Target, the bacterial addiction module toxin RelE: MRVFKNKWFARWARLEDVTDSALLQTAAEIVAGQVEADLGGCLFKKRLAREGSGKRSGYRVLIGYKKPKAERIVFLYAFAKNVRANISDKEVEALSLVAEAFVAATDAQVSLLLKEGSIVEVQHHE

Starting design, a 64-residue minibinder: MTYEEKMEFEKAAFRRLSLKSKKKMLIVVEMELDNGGFALDPEEREFLEELKEFMEKEIEKEEQ

This is the structural model for those sequences.
Amino acid sequence: MRVFKNKWFARWARLEDVTDSALLQTAAEIVAGQVEADLGGCLFKKRLAREGSGKRSGYRVLIGYKKPKAERIVFLYAFAKNVRANISDKEVEALSLVAEAFVAATDAQVSLLLKEGSIVEVQHHE
Amino acid sequence: MTYEEKMEFEKAAFRRLSLKSKKKMLIVVEMELDNGGFALDPEEREFLEELKEFMEKEIEKEEQ
Repeated sequence: MRVFKNKWFARWARLEDVTDSALLQTAAEIVAGQVEADLGGCLFKKRLAREGSGKRSGYRVLIGYKKPKAERIVFLYAFAKNVRANISDKEVEALSLVAEAFVAATDAQVSLLLKEGSIVEVQHHE
Repeated sequence: MTYEEKMEFEKAAFRRLSLKSKKKMLIVVEMELDNGGFALDPEEREFLEELKEFMEKEIEKEEQ
């Protein structure tokens, strides 16, 4: 299982102090079937706890992932629930296009995306 | 890659999309600009704005 974030998500995660470790844990939960919603088209919505002393559920993340087997998961988008309640049907359809393309990509296409910086692989800290 | 090389790569990829897919990709760029716009550095914001303008023009031409 390889875990990725696109460039936009990488920036969002950095600004919100969402660590690669938190994303790896979230990916493990997704593989175990723990998602908030299956949005269709290889796109899933998942709750991501906001770090801090509070118990507020703060974020929703949108993930490209193909069931029943995933070789790859990609984090594509995120929002805080106190900023917006949900994404629209048109936004879901648009993100689904990106999710499906990533899921269907060859290893060579993934390597190209990594080389050009369009995606970043999520890694353990050492 | 330079800014110009990245832009040409994105433009070429976009031109290959169907009109329907082009419209969906424009929505993705709009989502990126709207929900993280203040968080983008100036160069990344400039890149997405230029790409958005290109996408709008390509869709407009294809619809005519």

The site on RelE combines a helix bearing Lys7, Trp8 and Arg11, a strand bearing Tyr77, and a helix running from Lys90 to Val98. The binder's second helix lies along the latter and reaches Tyr77 and Trp8, while its Asp41 and Glu44 pair with the target's Arg11. All structures and binding outcomes here are computed, and none is measured. Each trial is compared with the reference, the best design so far, which changes only where stated.

Consider arginine in place of Glu32, with lysine in place of Glu44. Relative to the starting design, predicted affinity is lowered. Glu32, in the binder's second helix, ordinarily hydrogen-bonds to the target's Trp8, and Glu44, in the third, forms a salt bridge with Arg11. The variant cannot be placed reliably. Repulsion between Lys44 and Arg11 is plausible, but the two charge reversals are not tested separately.

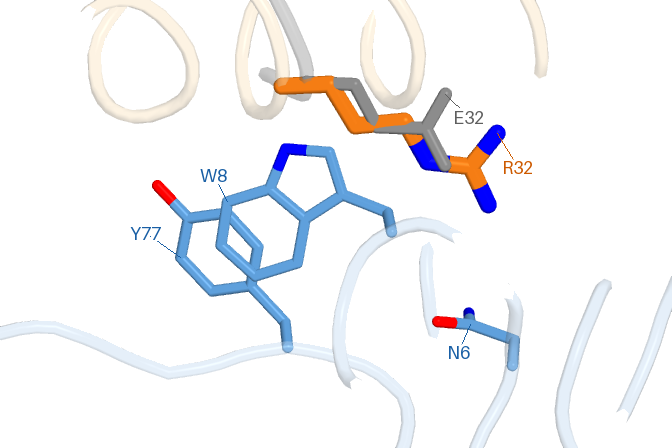
Arginine in place of Glu32 near the target's Asn6, Trp8 and Tyr77, with the old side chain gray, the new one orange and target residues blue. The close-ups each come from a single predicted structure, whose polar contacts are dashed; the description keeps to bonds found in a majority of the models.

Arginine in place of Phe38, with aspartate in place of Glu44: a better binder by prediction. In the binder's loop, Phe38 has no lasting contact, whereas Arg38 forms a salt bridge with the target's Glu16, despite lying near Arg50. The shorter Asp44 keeps the bridge to Arg11 and also meets Trp8. The binder's Gly36 gains a backbone hydrogen bond to Tyr77 as Asn35 loses its bond to Ala78. Either mutation may be responsible, and both enter the reference.

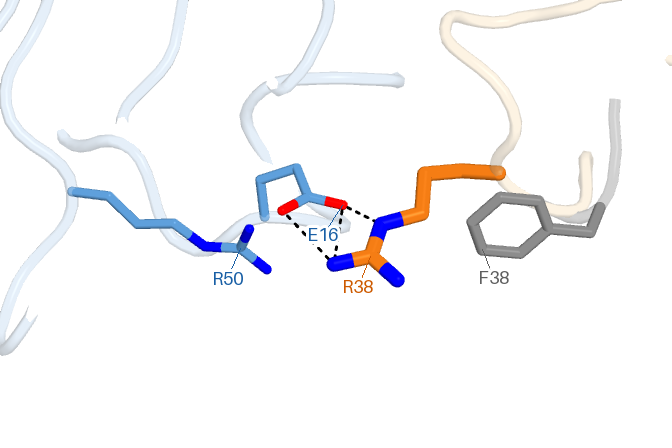
Arginine in place of Phe38, with the target's Glu16 and Arg50 and the old binder overlaid on the new pose.

The modelled interaction between RelE and the variant with isoleucine in place of Glu32 and phenylalanine in place of Arg38 suffers. Ile32 touches the target's Trp8 and Tyr77 but has no side-chain group for hydrogen bonding, and Phe38 trades the Glu16 bridge for contact with Trp12. The binder shifts, losing its backbone bonds to Tyr77 and the bridge from Asp44 to Arg11. The new greasy contacts apparently do not replace the polar ones.

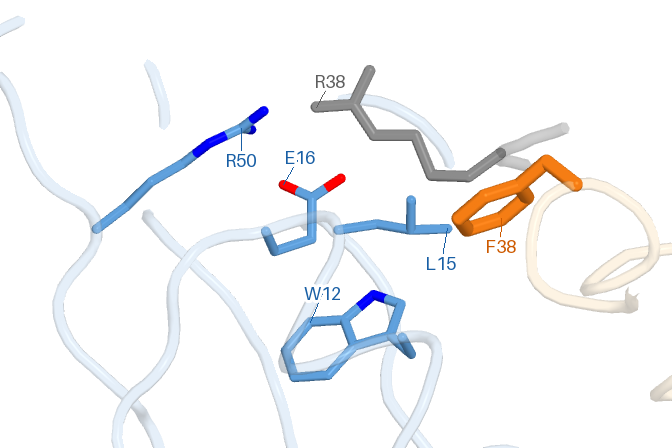
Phenylalanine in place of Arg38, with the target's Trp12, Leu15, Glu16 and Arg50.

Consider tyrosine in place of Gly36. Computed affinity is essentially neither raised nor lowered. The loop gives up its backbone bond to the target's Tyr77, the new ring finds no stable partner, and the binder's Met1 leaves Glu116. These contacts appear dispensable.

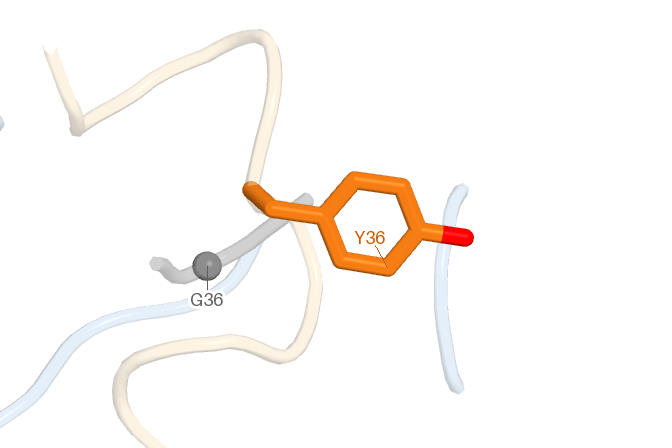
Tyrosine in place of Gly36, with the old binder overlaid on the new pose and no target residue near enough to draw.

Serine in place of Arg38, with tyrosine in place of Asp44: a much worse predicted binder. No dependable binding arrangement emerges. Neither new side chain is charged, so the bridges to the target's Glu16 and Arg11 are removed together, and tyrosine may also be too bulky beside Trp8.

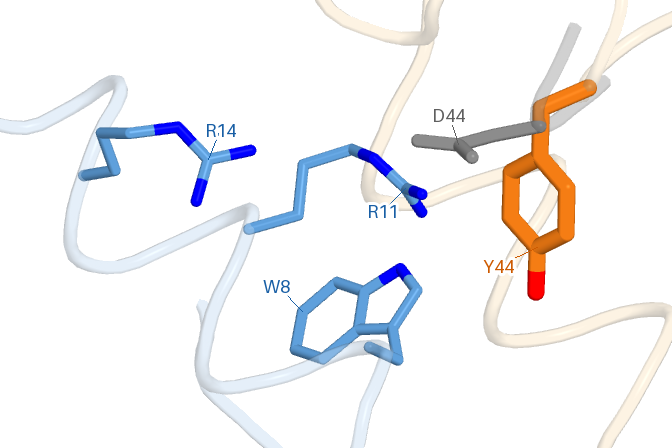
Tyrosine in place of Asp44, with the target's Trp8, Arg11 and Arg14.

With glutamine in place of Met31 and threonine in place of Asp41, the predicted interaction suffers greatly. In the reference, Met31 of the second helix nestles against the target's Tyr77, Glu91 and Leu95, and the loop's Asp41 pairs with Arg14. The variant sits differently, with neither new residue holding a contact. Losing the hydrophobic anchor, the charge or both could account for this.

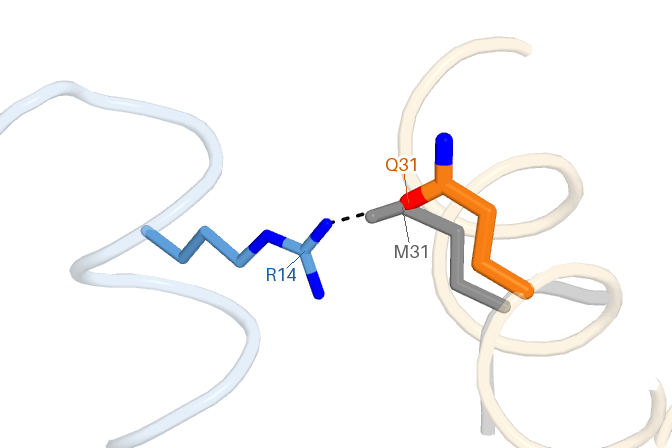
Glutamine in place of Met31, with the target's Arg14 and the old binder overlaid on the new pose.

Consider glutamate in place of Ile27. Expected affinity is sharply lowered. Ile27, in the second helix, rests against the target's Lys90, Glu91 and Ala94, while the variant has no clear placement. A carboxylate is probably costly to bury against alanine and next to another acid, even with a lysine nearby.

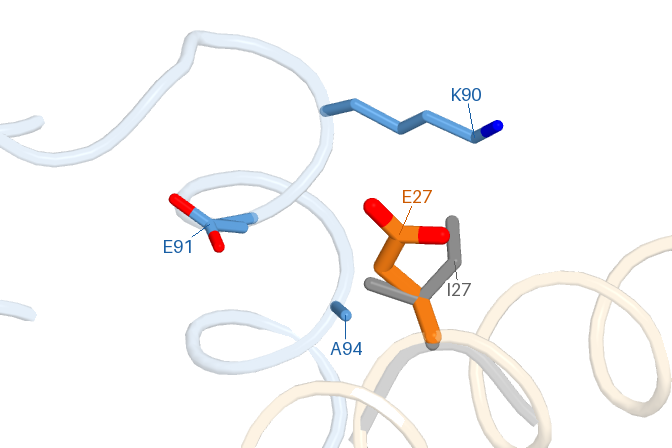
Glutamate in place of Ile27, with the target's Lys90, Glu91 and Ala94.

Isoleucine in place of Ser21: a worse binder in the model. Ser21, early in the second helix, only grazes the target's Leu97. Isoleucine makes fuller contact, but the binder's Met25 loses Leu97 and Met1 loses Glu116. The branched side chain may displace existing packing more than it adds to it.

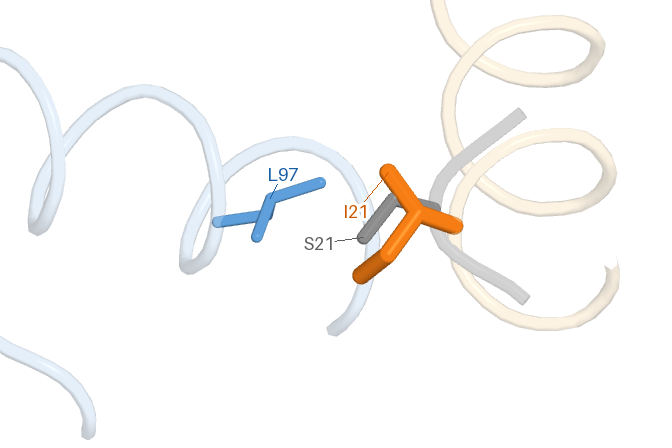
Isoleucine in place of Ser21, with the target's Leu97.

The computed interaction between RelE and the variant with glutamine in place of Arg38 is about unchanged. Gln38 has no regular partner, so the bridge to the target's Glu16 goes, as does the Gly36 bond to Tyr77. The bridge is evidently not essential, perhaps because its benefit is offset by the nearby positive charge of Arg50.

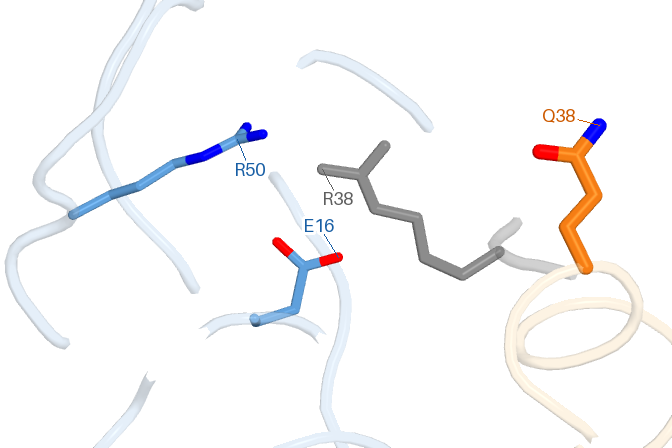
Glutamine in place of Arg38, with the target's Glu16 and Arg50.

Consider tryptophan in place of Lys24, with valine in place of Gly37. Predicted affinity falls steeply. Lys24 normally stretches from the second helix across the target's Ala94 and Leu97, and Gly37 just brushes Val83. The variant's position is uncertain. The large ring may crowd the helices, or valine may strain a loop shape that needs glycine.

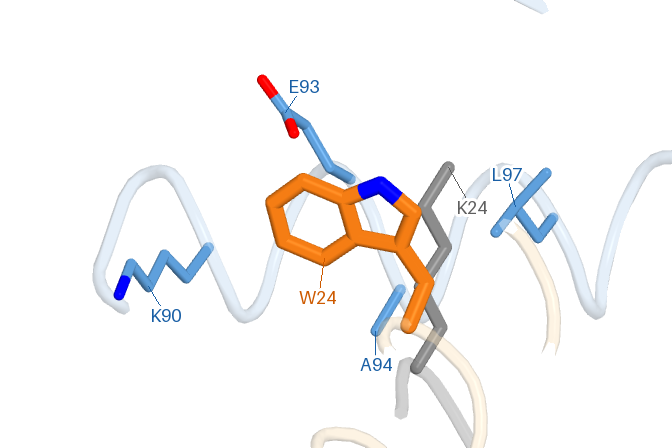
Tryptophan in place of Lys24, with the target's Lys90, Glu93, Ala94 and Leu97.

Asparagine in place of Glu10, with tyrosine in place of Leu48: no real change in predicted binding. Asn10 removes a negative charge in the first helix near the target's Glu116, while Tyr48 lacks the leucine's contact with Trp8. The binder's Asp44 gains a bridge to Lys7, and both backbone bonds to Tyr77 disappear. Gains and losses may cancel.

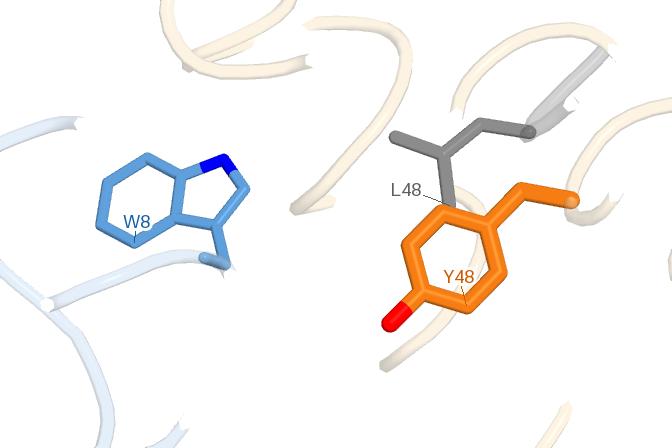
Tyrosine in place of Leu48, with the target's Trp8.

With glutamate in place of Asp41 and phenylalanine in place of Leu48, the modelled interaction suffers badly. Glu41 keeps its charge but loses the bridge to the target's Arg14, merely skimming it and Arg11. Phe48 loses Trp8, and the loop exchanges the Gly36 bond to Tyr77 for one from Ala39 to Arg11. Since a ring at position 48 is tolerated in the preceding trial, the longer acid is the likelier cause, though it is not isolated.

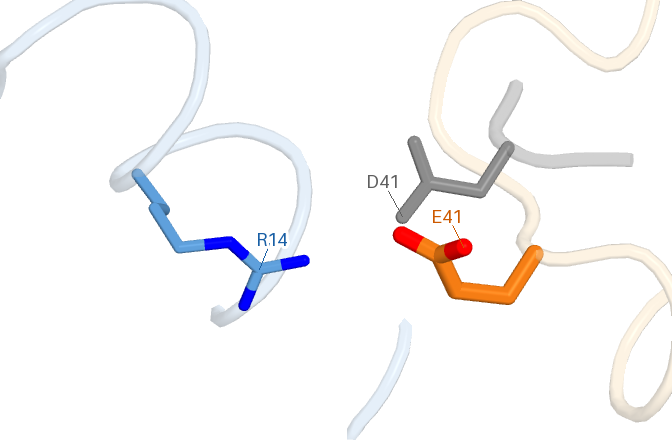
Glutamate in place of Asp41, with the target's Arg14.

Consider aspartate in place of Arg38. Computed affinity is lowered. Asp38 finds no partner and Gly36 loses its bond to the target's Tyr77, although the binder's Asn35 picks up Tyr77 and Ala78. Glutamine gives up the same Glu16 bridge without penalty, so a negative charge near Glu16, or the shorter side chain, is the more probable cost.

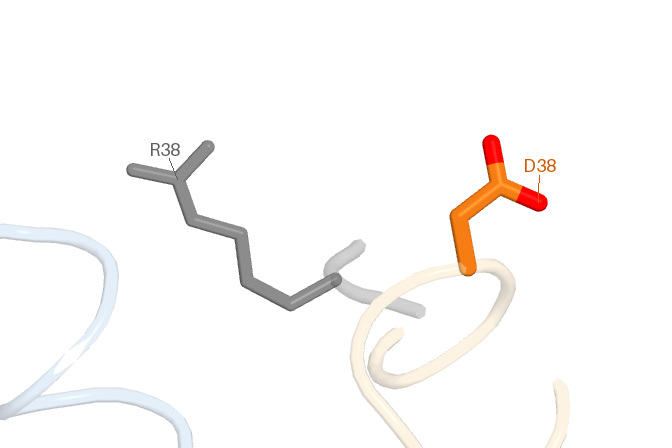
Aspartate in place of Arg38, with the old binder overlaid on the new pose and no target residue near enough to draw.

Methionine in place of Ile27, with glutamine in place of Arg38: a far worse binder by prediction. Met27 touches the same target residues as isoleucine, Lys90, Glu91 and Ala94, while Gln38 leaves Glu16 and only grazes Leu15. Glutamine alone is neutral, which points to methionine or the combination. The contacts do not explain the size of the drop, but isoleucine's rigid, branched shape may matter.

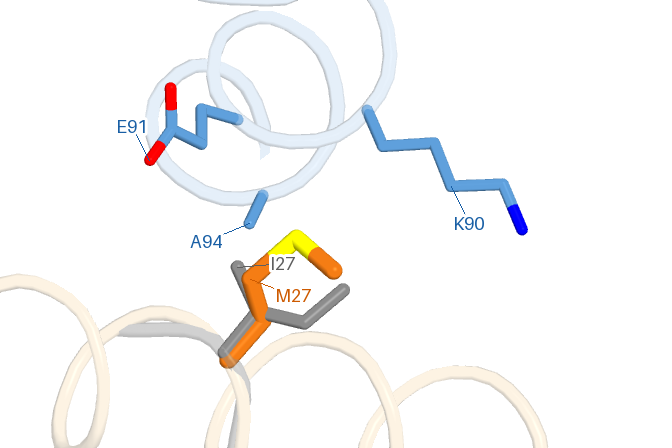
Methionine in place of Ile27, with the target's Lys90, Glu91 and Ala94.

The predicted interaction between RelE and the variant with asparagine in place of Glu32 benefits. Asn32 stays against the target's Trp8 without the glutamate's hydrogen bond, and Met31 loses its backbone bond to Tyr77. These losses do not account for a gain, though a small, neutral polar group may be easier to bury beside the ring. Asn32 joins the reference.

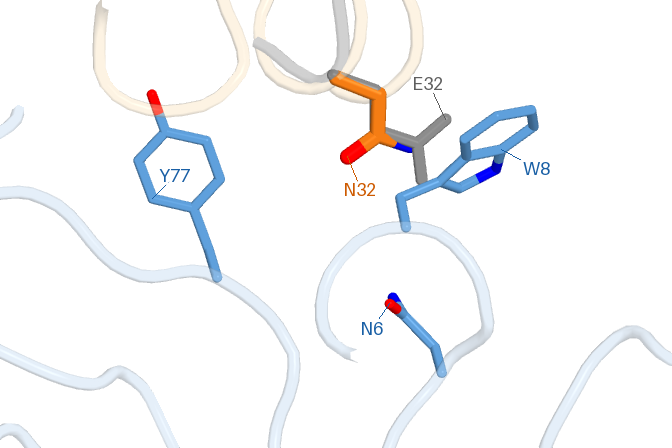
Asparagine in place of Glu32, with the target's Asn6, Trp8 and Tyr77.

Consider aspartate in place of both Lys6 and Ser21. Expected affinity is raised. Lys6, in the first helix, sits near the target's like-charged Lys7 and Arg11, whereas Asp6 forms a salt bridge with Lys7. Asp21 meets Leu97 more fully than serine. Turning repulsion into attraction is an appealing explanation, but the mutations are only tested together. Both are kept.

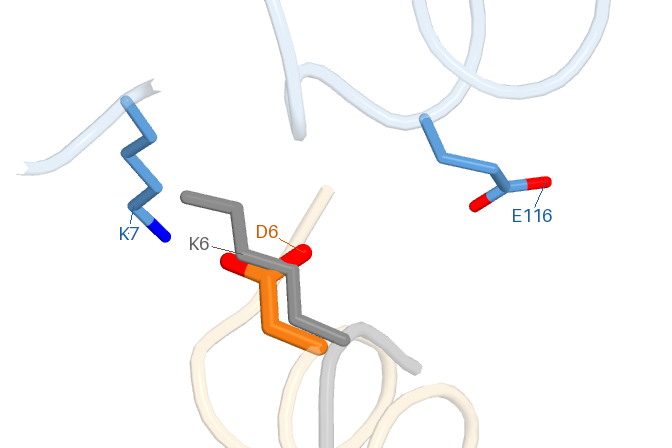
Aspartate in place of Lys6, with the target's Lys7 and Glu116.

The best design overall carries Asp6, Asp21, Asn32, Arg38 and Asp44. It has a confidently modelled interface and is predicted to bind far better than the start.

Final design: MTYEEDMEFEKAAFRRLSLKDKKKMLIVVEMNLDNGGRALDPEDREFLEELKEFMEKEIEKEEQ

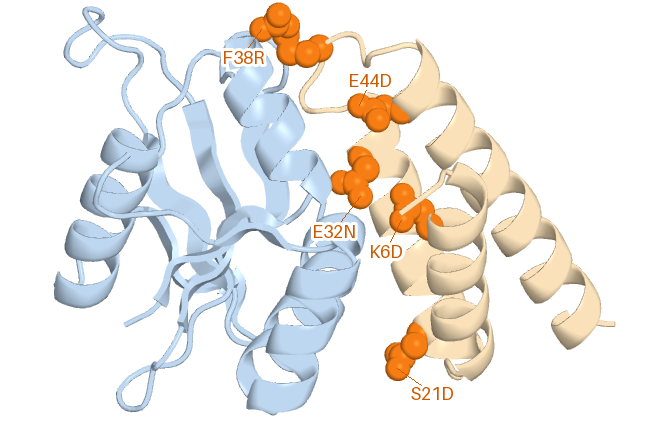
The whole final complex, with the target pale blue, the binder pale orange and side chains that differ from the start as orange spheres.

The predictions favor a binder whose second helix lays Lys24, Met25, Ile27, Val28 and Met31 against the target's Glu91 to Val98 stretch and Tyr77. Isoleucine is preferred at 27, and methionine at 31 is worth keeping. The target's Trp8 is best met by a small neutral amide at 32, alongside the binder's Phe47 and Leu48. Short acids at binder positions 6, 41 and 44 suit the target's basic Lys7, Arg11 and Arg14, although that evidence comes from paired mutations. Position 38 accepts arginine or glutamine, and individual backbone bonds to Tyr77 appear expendable.

The predictions argue against an acid at 27 or 38 and against isoleucine at 21. Less certainly, they disfavor methionine at 27, positive charge at 32 or 44, a longer acid at 41, and added bulk at 24, 37 or 44.